# A minibinder on the laminin G-like domain of NELL2a

The binder covers a mixed surface on the laminin G-like domain of zebrafish protein kinase C-binding protein NELL2a. A strand edge offers backbone hydrogen bonds, nonpolar side chains lie beside it, and a neighboring helix presents alanines, histidine, glutamine and lysine.

Target sequence: AFMFQGSSRSVRVPDAAAGHMLQKLRGKTEFSIALTLKQDKLNSGVILSIHHGEHRLLELESSGQKSEVRLHFRTGLQQTHTEIFPFTLADEQWHRVSVSISAAHLTLYVDCNRIYERVVPVPLMEIPEDSSFWVGQRNSAHGLFKGIMQDLQILVMPQGFITQCPDLNRTC

Starting binder: DTIRTARLSTEPIPGGLRRFAMEFFDNGKLKLRSEIIVPESDYTKDDARDFAKNMNAYDSYDYYQ

Predicted complex (target, then binder):
């Protein structure tokens, strides 16, 4: 397991590596974000954030204060869609979380259960080469995730399947 | 002072897939592992070259195969 604690919790992926990895998302309309997490109670934090300047291209966050999971994604030149899933992840328990996107279909899975299915605007995955990739924080000042993340994955596959049965590893 | 290092890797995995991973360490302790998984058909010689080049940009590596 990997712990987020103190002021050094977040990771900004170095820009060169971020550009290389994020190029695999460009133009894709089928992908999934998956991870295992244990989030501190009442924490409102960002799991991952991809942005260019002020524009959020893809961001997943969990608010313990609002009891919501939110997915933000670009849908146009200066347009960002936010999908809000009422659900409490920040409860100090281990959860396997998956968010799957297949064109206009968005599904939230928690602990091998399909919790929500939504029809949304199709994501516009135009990712400039100088985009930033953050884990555990939105930017240098906001969205600090408090807790533990494990096995953070972006699955760029036509089917976008995420394991339905969590395999929780607690060896941190 | 915290010594921060990163390790980049890529490898084939079952199902015709390929993993690109980045692991971040604080004083030798793994802080974060982040992955992107794509079909093997999306892996090119340019990707392999870029991965090898980027290992040095992060002040360390443990392996790249």
């Amino acid at each position: 397991a990997f712990m987020f604690q103190g002021s050094s919790r977040s990771v900004r992926v170095p820009d060169a590596a971020a550009g290389h990895m994020l190029q695999k998302l460009r133009g894709k309309t089928e992908f999934s974000i998956a991870l295992t997490l244990k989030q501190d109670k009442l924490n409102s934090g960002v799991i991952l954030s991809i942005h260019h300047g002020e524009h959020r291209l893809l961001e997943l966050e969990s608010s313990g204060q609002k009891s919501e999971v939110r997915l933000h994604f670009r849908t146009g030149l200066q347009q960002t869609h936010t999908e809000i899933f009422p659900f409490t992840l920040a409860d100090e328990q281990w959860h396997r979380v998956s968010v799957s996107i297949s064109a206009a279909h968005l599904t939230l899975y928690v602990d091998c259960n399909r919790i929500y299915e939504r029809v949304v605007p199709v994501p516009l995955m135009e990712i400039p080469e100088d985009s930033s990739f953050w884990v555990g924080q939105r930017n240098s000042a906001h969205g600090l995730f408090k807790g533990i993340m494990q096995d953070l994955q972006i699955l760029v596959m036509p089917q976008g399947f995420i394991t339905q049965c969590p395999d929780l590893n607690r060896t941190c | 002072d915290t010594i921060r290092t990163a390790r980049l890797s890529t490898e084939p995995i079952p199902g015709g897939l390929r993993r690109f991973a980045m692991e971040f360490f604080d004083n030798g302790k793994l802080k974060l592992r982040s992955e992107i998984i794509v079909p093997e058909s999306d892996y090119t010689k340019d990707d392999a070259r870029d991965f090898a080049k980027n290992m040095n940009a992060y002040d360390s590596y443990d392996y790249y195969q």

At the start, the binder's third strand pairs with target L152, I154 and V156. Its sheet covers target V11, V13 and M21, while binder D42 and D47 form salt bridges with target K28 and K24, respectively. All structures and effects on binding described here come from prediction, not measurement. Each mutant is made from, and compared with, the template: the best design so far.

## 1. N54D

Predicted binding is essentially unchanged by N54D, in the binder's helix. Asparagine only grazes target A16 and H20, whereas aspartate rests against H20 and hydrogen-bonds to it. Binder D42 loses its salt bridge to target K28, which may offset the gain. The starting design remains the template.

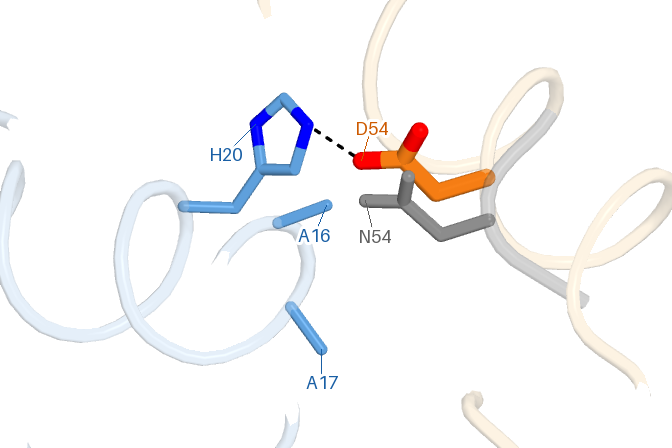
N54D beside target A16, A17 and H20, with the old side chain gray, the new one orange and target residues blue. Each close-up shows one of several predicted models, with close polar atoms joined by dashes; the text counts only contacts that most of the models share.

## 2. F20A and D47N

Combining F20A in the second strand with D47N in the helix is predicted to diminish binding. In the template, binder F20 lies against target K24, while binder D47 pairs with that lysine's charge and hydrogen-bonds to target Q23. The mutant cannot be placed reliably, so its contacts are unknown. Removing both nonpolar and charged partners of the lysine is a plausible cause, and neither change is kept.

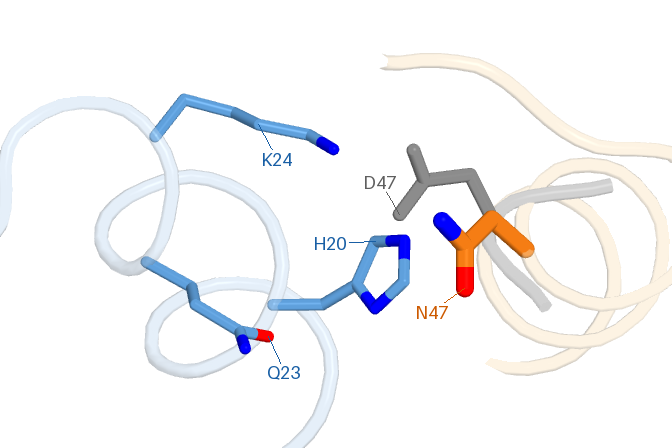
D47N with target H20, Q23 and K24.

## 3. S34I

Predicted binding is greatly improved by S34I, in the third strand. Serine scarcely reaches target M21 and L152, but isoleucine nestles against target M21, F133 and V135. A branched hydrocarbon suits a strand, and here it probably fills a nonpolar space that the small hydroxyl-bearing side chain leaves open. This mutant becomes the template.

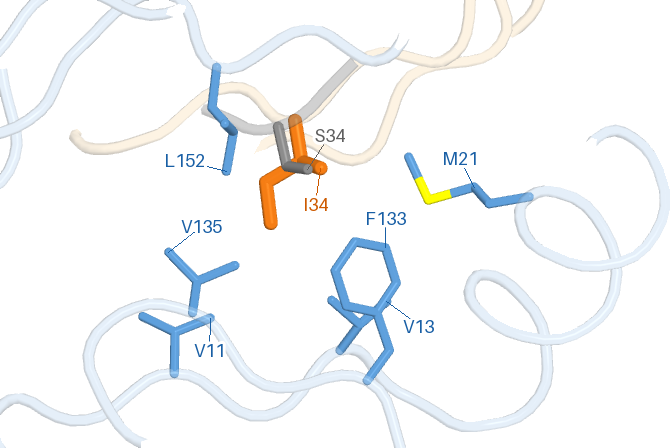
S34I among target V11, V13, M21, F133, V135 and L152.

## 4. K31Q and R33Y

The third-strand mutant carrying K31Q and R33Y is predicted to bind worse. Glutamine keeps the backbone hydrogen bond to target F2 but loses lysine's packing against it. Tyrosine gains a backbone bond to target L152, which arginine only brushes, and binder I34 loses contact with target V135. The lost packing may explain the decline, although this mutant cannot separate the changes. The template stays.

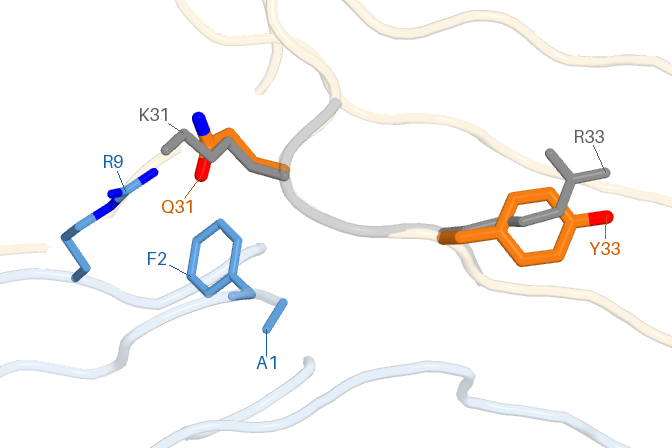
K31Q and R33Y, shown with target A1, F2 and R9.

## 5. N54Y

N54Y, in the helix, has a neutral predicted effect. Tyrosine lies against target A16 and H20, where asparagine makes only glancing contact with the histidine. Meanwhile, binder M22 and F24 lose contact with target A17 and P14, respectively. Packing seems to be redistributed rather than increased, and the change is dropped.

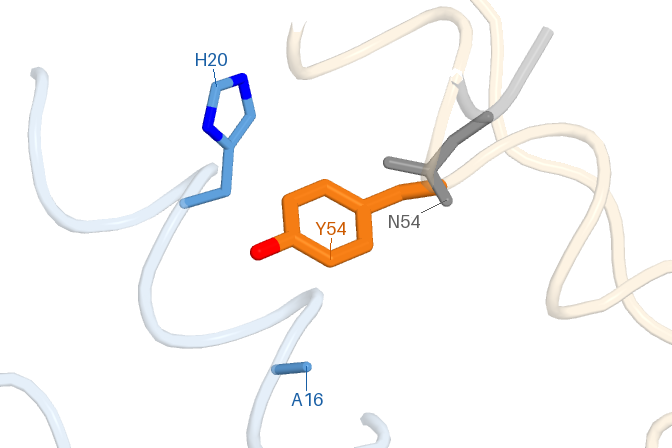
N54Y next to target A16 and H20.

## 6. I36S

The modelled interface deteriorates with I36S, in the third strand. Isoleucine touches target M21 and I154. Serine stays against M21 and hydrogen-bonds to its backbone but gives up I154, and binder F20 and I34 also lose packing. The new polar bond apparently cannot repay the loss of hydrocarbon, so isoleucine is retained.

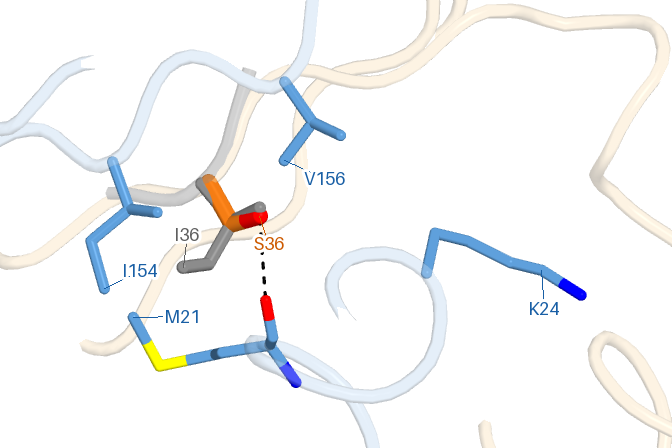
I36S with target M21, K24, I154 and V156.

## 7. F20W

With F20W in the second strand, predicted binding is about the same. Either ring rests against target K24. Phenylalanine presumably covers enough of the lysine's aliphatic chain that a larger ring adds little, and it remains in the template.

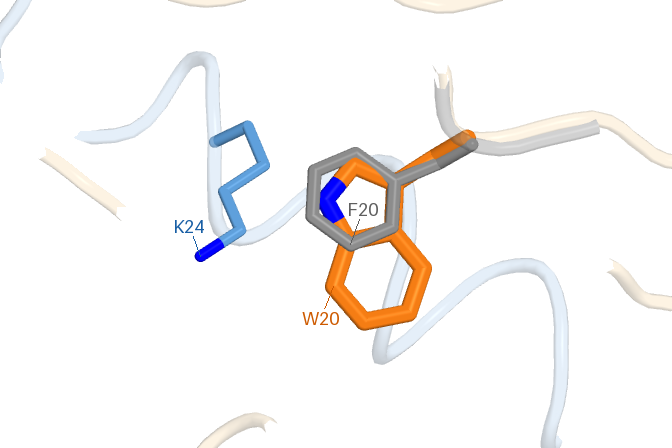
F20W beside target K24.

## 8. M22V and I37L

Together, M22V in the second strand and I37L in the third leave predicted binding unchanged. Valine only skims target P14, A17 and M21, which methionine contacts fully. Leucine preserves isoleucine's backbone bonds to target I154 and V156 and its contact with L155. The intact strand pairing may explain the tolerance, but neither change is adopted.

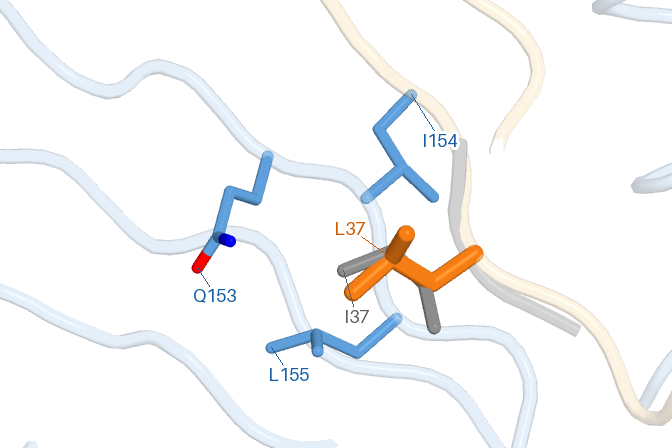
I37L with target Q153, I154 and L155.

## 9. D50F

D50F, in the helix, is predicted to boost binding. Aspartate contacts only target H20, whereas phenylalanine spreads across A16, A17 and H20. Alanine methyl groups and a histidine ring probably suit an aromatic neighbor better than a carboxylate, which is costly to shield from water. Nearby, binder D47 gains hydrogen bonds to target H20 and Q23. The template now carries S34I and D50F.

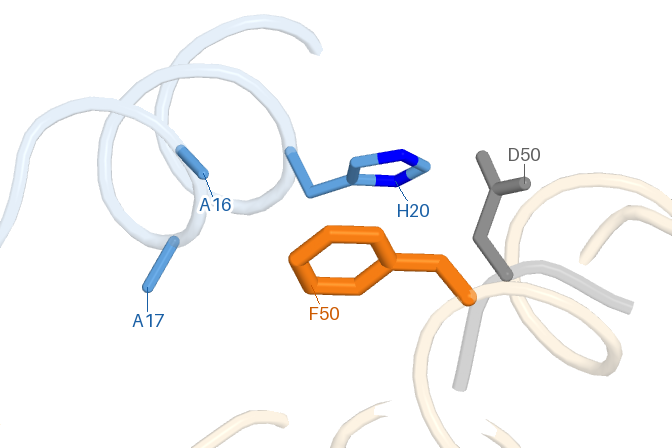
D50F beside target A16, A17 and H20.

## 10. A21M and D47Y

Predicted binding is sharply reduced by A21M in the second strand together with D47Y in the helix. Binder position 21 hardly reaches the target's own M21 with either side chain. Tyrosine leans on target Q23 but forfeits aspartate's hydrogen bonds to H20 and Q23 and its salt bridge to K24. That polar loss is the likelier cause, though it is not isolated. Both changes are discarded.

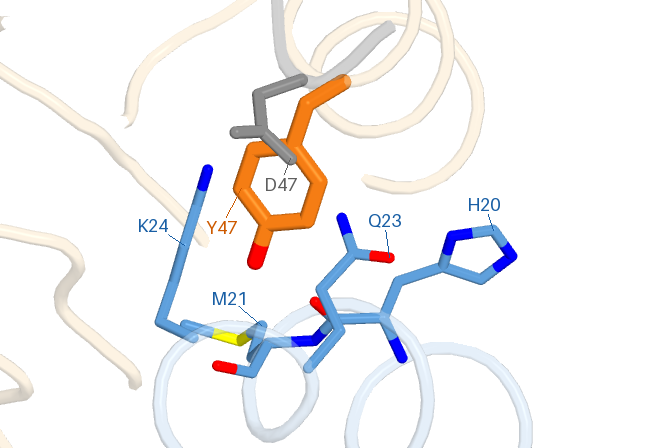
D47Y with target H20, M21, Q23 and K24.

## 11. Y64Q

Y64Q, in the binder's terminal loop, makes no appreciable difference to predicted binding. Tyrosine brushes target R9 and S10, and glutamine is similarly loose beside S8 and R9. The position appears peripheral, and the template stands.

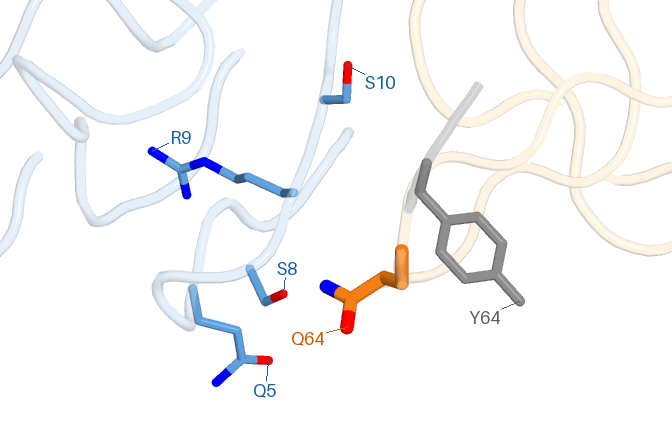
Y64Q near target Q5, S8, R9 and S10.

## 12. D47E

The predicted effect of the helix change D47E is negative. Glutamate preserves the salt bridge to target K24 but loses the hydrogen bonds to H20 and Q23. Charge alone therefore seems insufficient: the extra methylene probably puts the carboxylate out of place against the target helix. Aspartate stays.

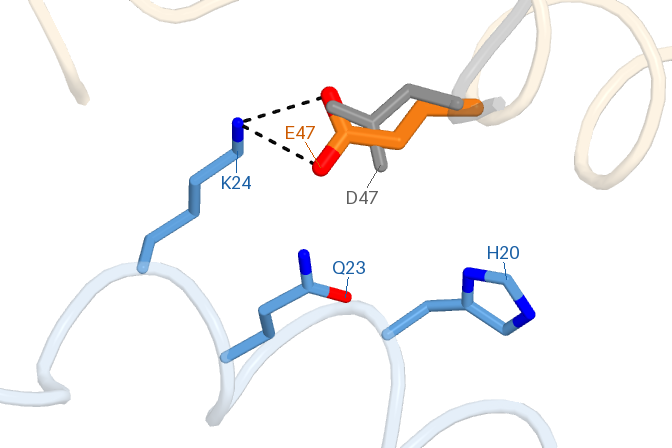
D47E beside target H20, Q23 and K24.

## 13. E35Q

The third-strand mutant E35Q is predicted to bind about as well as the template. Glutamine loses the hydrogen bond to target Q153 but still lies against it, and the backbone bonds to target L152 and I154 persist. The main chain seems to matter more here than the charge. The change is not carried forward.

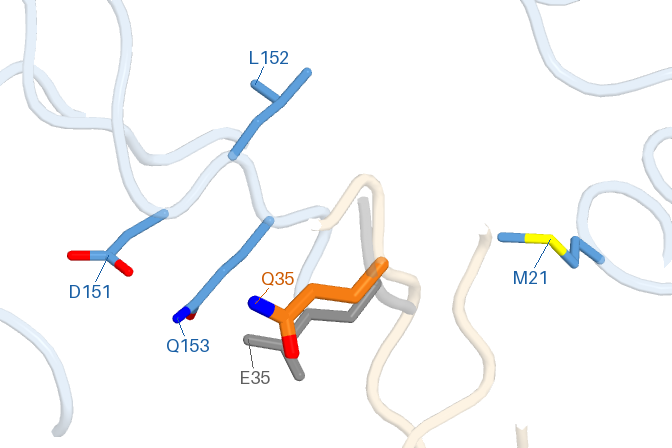
E35Q with target M21, D151, L152 and Q153.

## 14. L8T and L32M

Predicted binding holds steady with L8T in the first strand and L32M in the third. Threonine largely gives up leucine's contact with target A17, while methionine keeps the contact with target F2 and extends to L152. The effects may cancel, or both may be small. Both leucines remain.

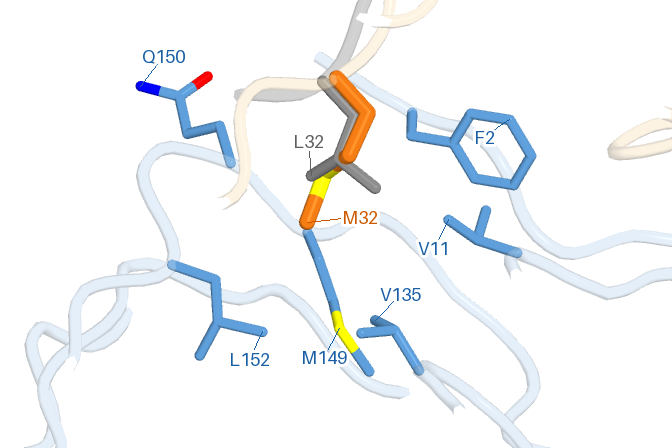
L32M among target F2, V11, V135, M149, Q150 and L152.

## 15. Y58I

The loop change Y58I leaves the modelled interface neither better nor worse. Isoleucine meets target P14 as tyrosine does, suggesting that this contact does not require an aromatic ring. The template is unaltered.

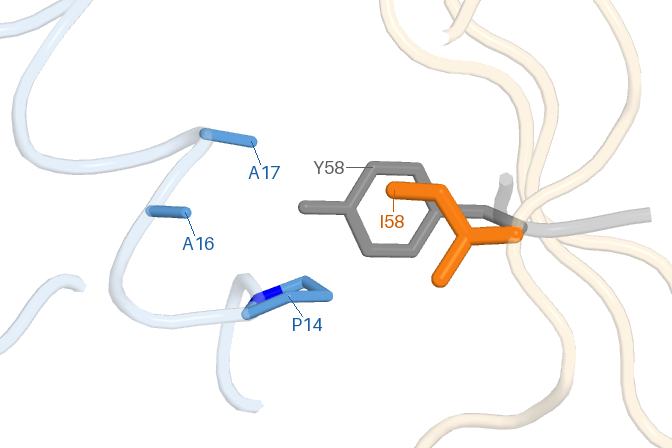
Y58I near target P14, A16 and A17.

## 16. R33Y

On its own, R33Y has a neutral predicted effect. Both residues make the third strand's backbone bond to target L152, an interaction that needs no particular side chain. This points toward K31Q as the liability in mutant 4, although the template has since changed. Arginine is kept.

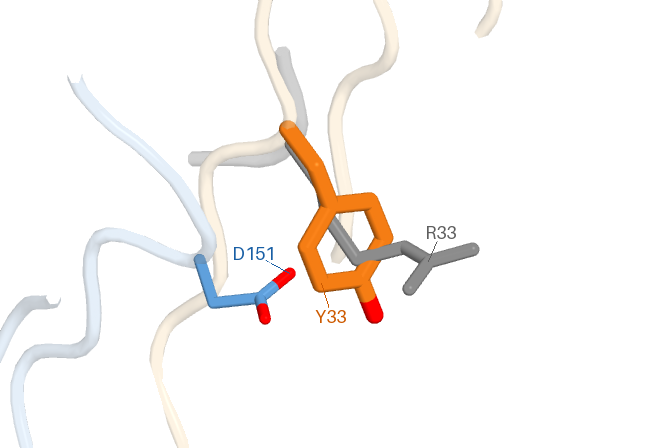
R33Y beside target D151.

## 17. L17Y and F24I

The modelled interface improves with L17Y and F24I, both in the second strand. Tyrosine maintains leucine's contact with target M157. Isoleucine retains phenylalanine's contact with target V11 and adds F2, which binder R4 now also touches. A closer fit around target F2 may be responsible, but neither change can be credited alone. Both enter the template.

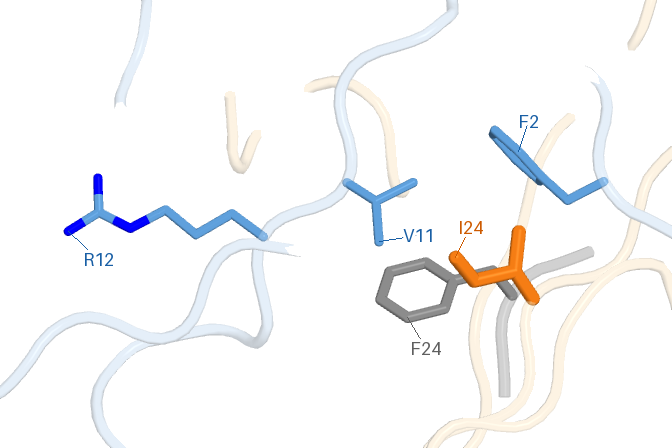
F24I with target F2, V11 and R12.

## 18. D42P and D47N

D42P in a loop, combined with D47N in the helix, is predicted to diminish binding severely. In the template, binder D42 makes a backbone hydrogen bond with target K24 and a salt bridge with K28, while binder D47 engages target H20 and K24. Neither replacement holds a stable contact. The binder shifts, and its F50 leaves the target helix. The acids plausibly anchor this side of the interface, though proline may also distort the loop. The mutant is set aside.

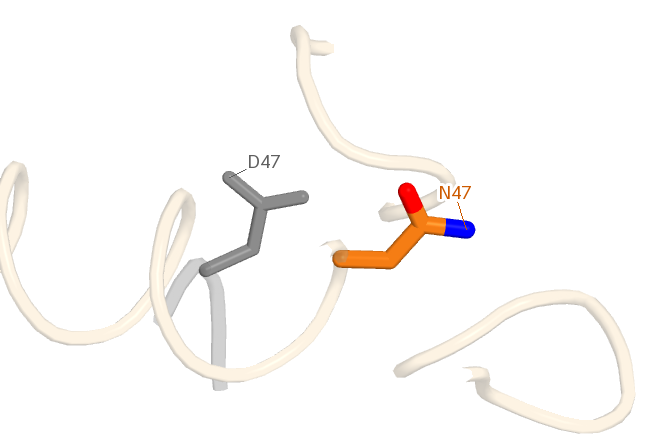
D47N with the old binder overlaid on the new pose and no target residue close enough to draw.

## 19. L32P and Y61F

The predicted effect of L32P in the third strand with Y61F in the terminal loop is strongly negative. Leucine contacts target F2, M149 and Q150, but proline keeps only F2, and neighboring binder K31 loses its backbone bond to target A1. Phenylalanine trades tyrosine's hydrogen bond to the target R12 backbone for contact with target P14. Proline lacks an amide hydrogen and probably disturbs the strand, though the missing hydroxyl may contribute. Neither change is kept.

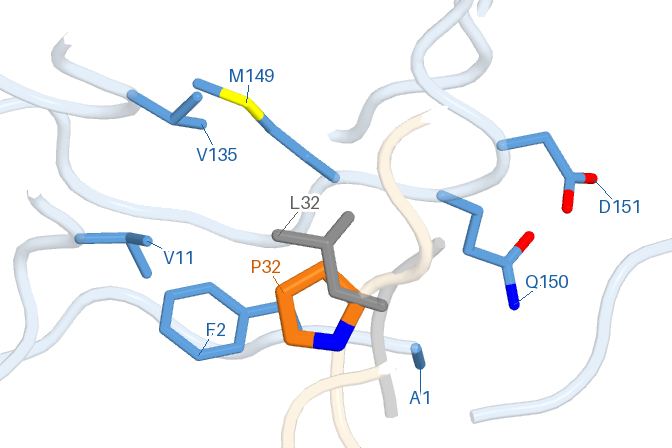
L32P with target A1, F2, V11, V135, M149, Q150 and D151.

## The resulting design

The best design of the series is mutant 17, which carries L17Y, F24I, S34I and D50F. It is predicted to bind far better than the start, and its interface is modelled with confidence.

Final binder: DTIRTARLSTEPIPGGYRRFAMEIFDNGKLKLRIEIIVPESDYTKDDARFFAKNMNAYDSYDYYQ

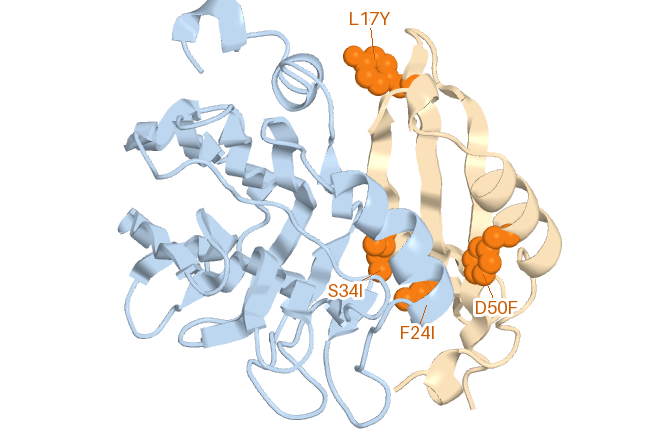
The final complex, with the target pale blue, the binder pale orange and side chains that differ from the start as orange spheres.

## What this target wants

The predictions favor a binder whose third strand pairs with the target's strand edge through the backbone of positions 33, 35 and 37, where the side chains tolerate some variation. Between them, positions 34 and 36 do better with isoleucine than serine, covering the nonpolar patch around target M21, F133, V135 and I154. Binder Y17 and I24 are favored as a pair, against target M157 and the F2 and V11 region, respectively.

Along the target helix, the predictions favor phenylalanine at binder position 50, over target A16, A17 and H20, and aspartate at position 47, beside target H20 and K24. An aromatic ring at binder position 20 and aspartate at 42 also appear worth keeping, although each is removed only alongside D47N. The changes tried at binder positions 54, 58 and 64 make little predicted difference.

The predictions argue against small polar residues in the nonpolar patch and against lengthening binder D47. On the less direct evidence of paired changes, they also disfavor neutralizing that aspartate, replacing binder K31 with glutamine and placing proline in the third strand.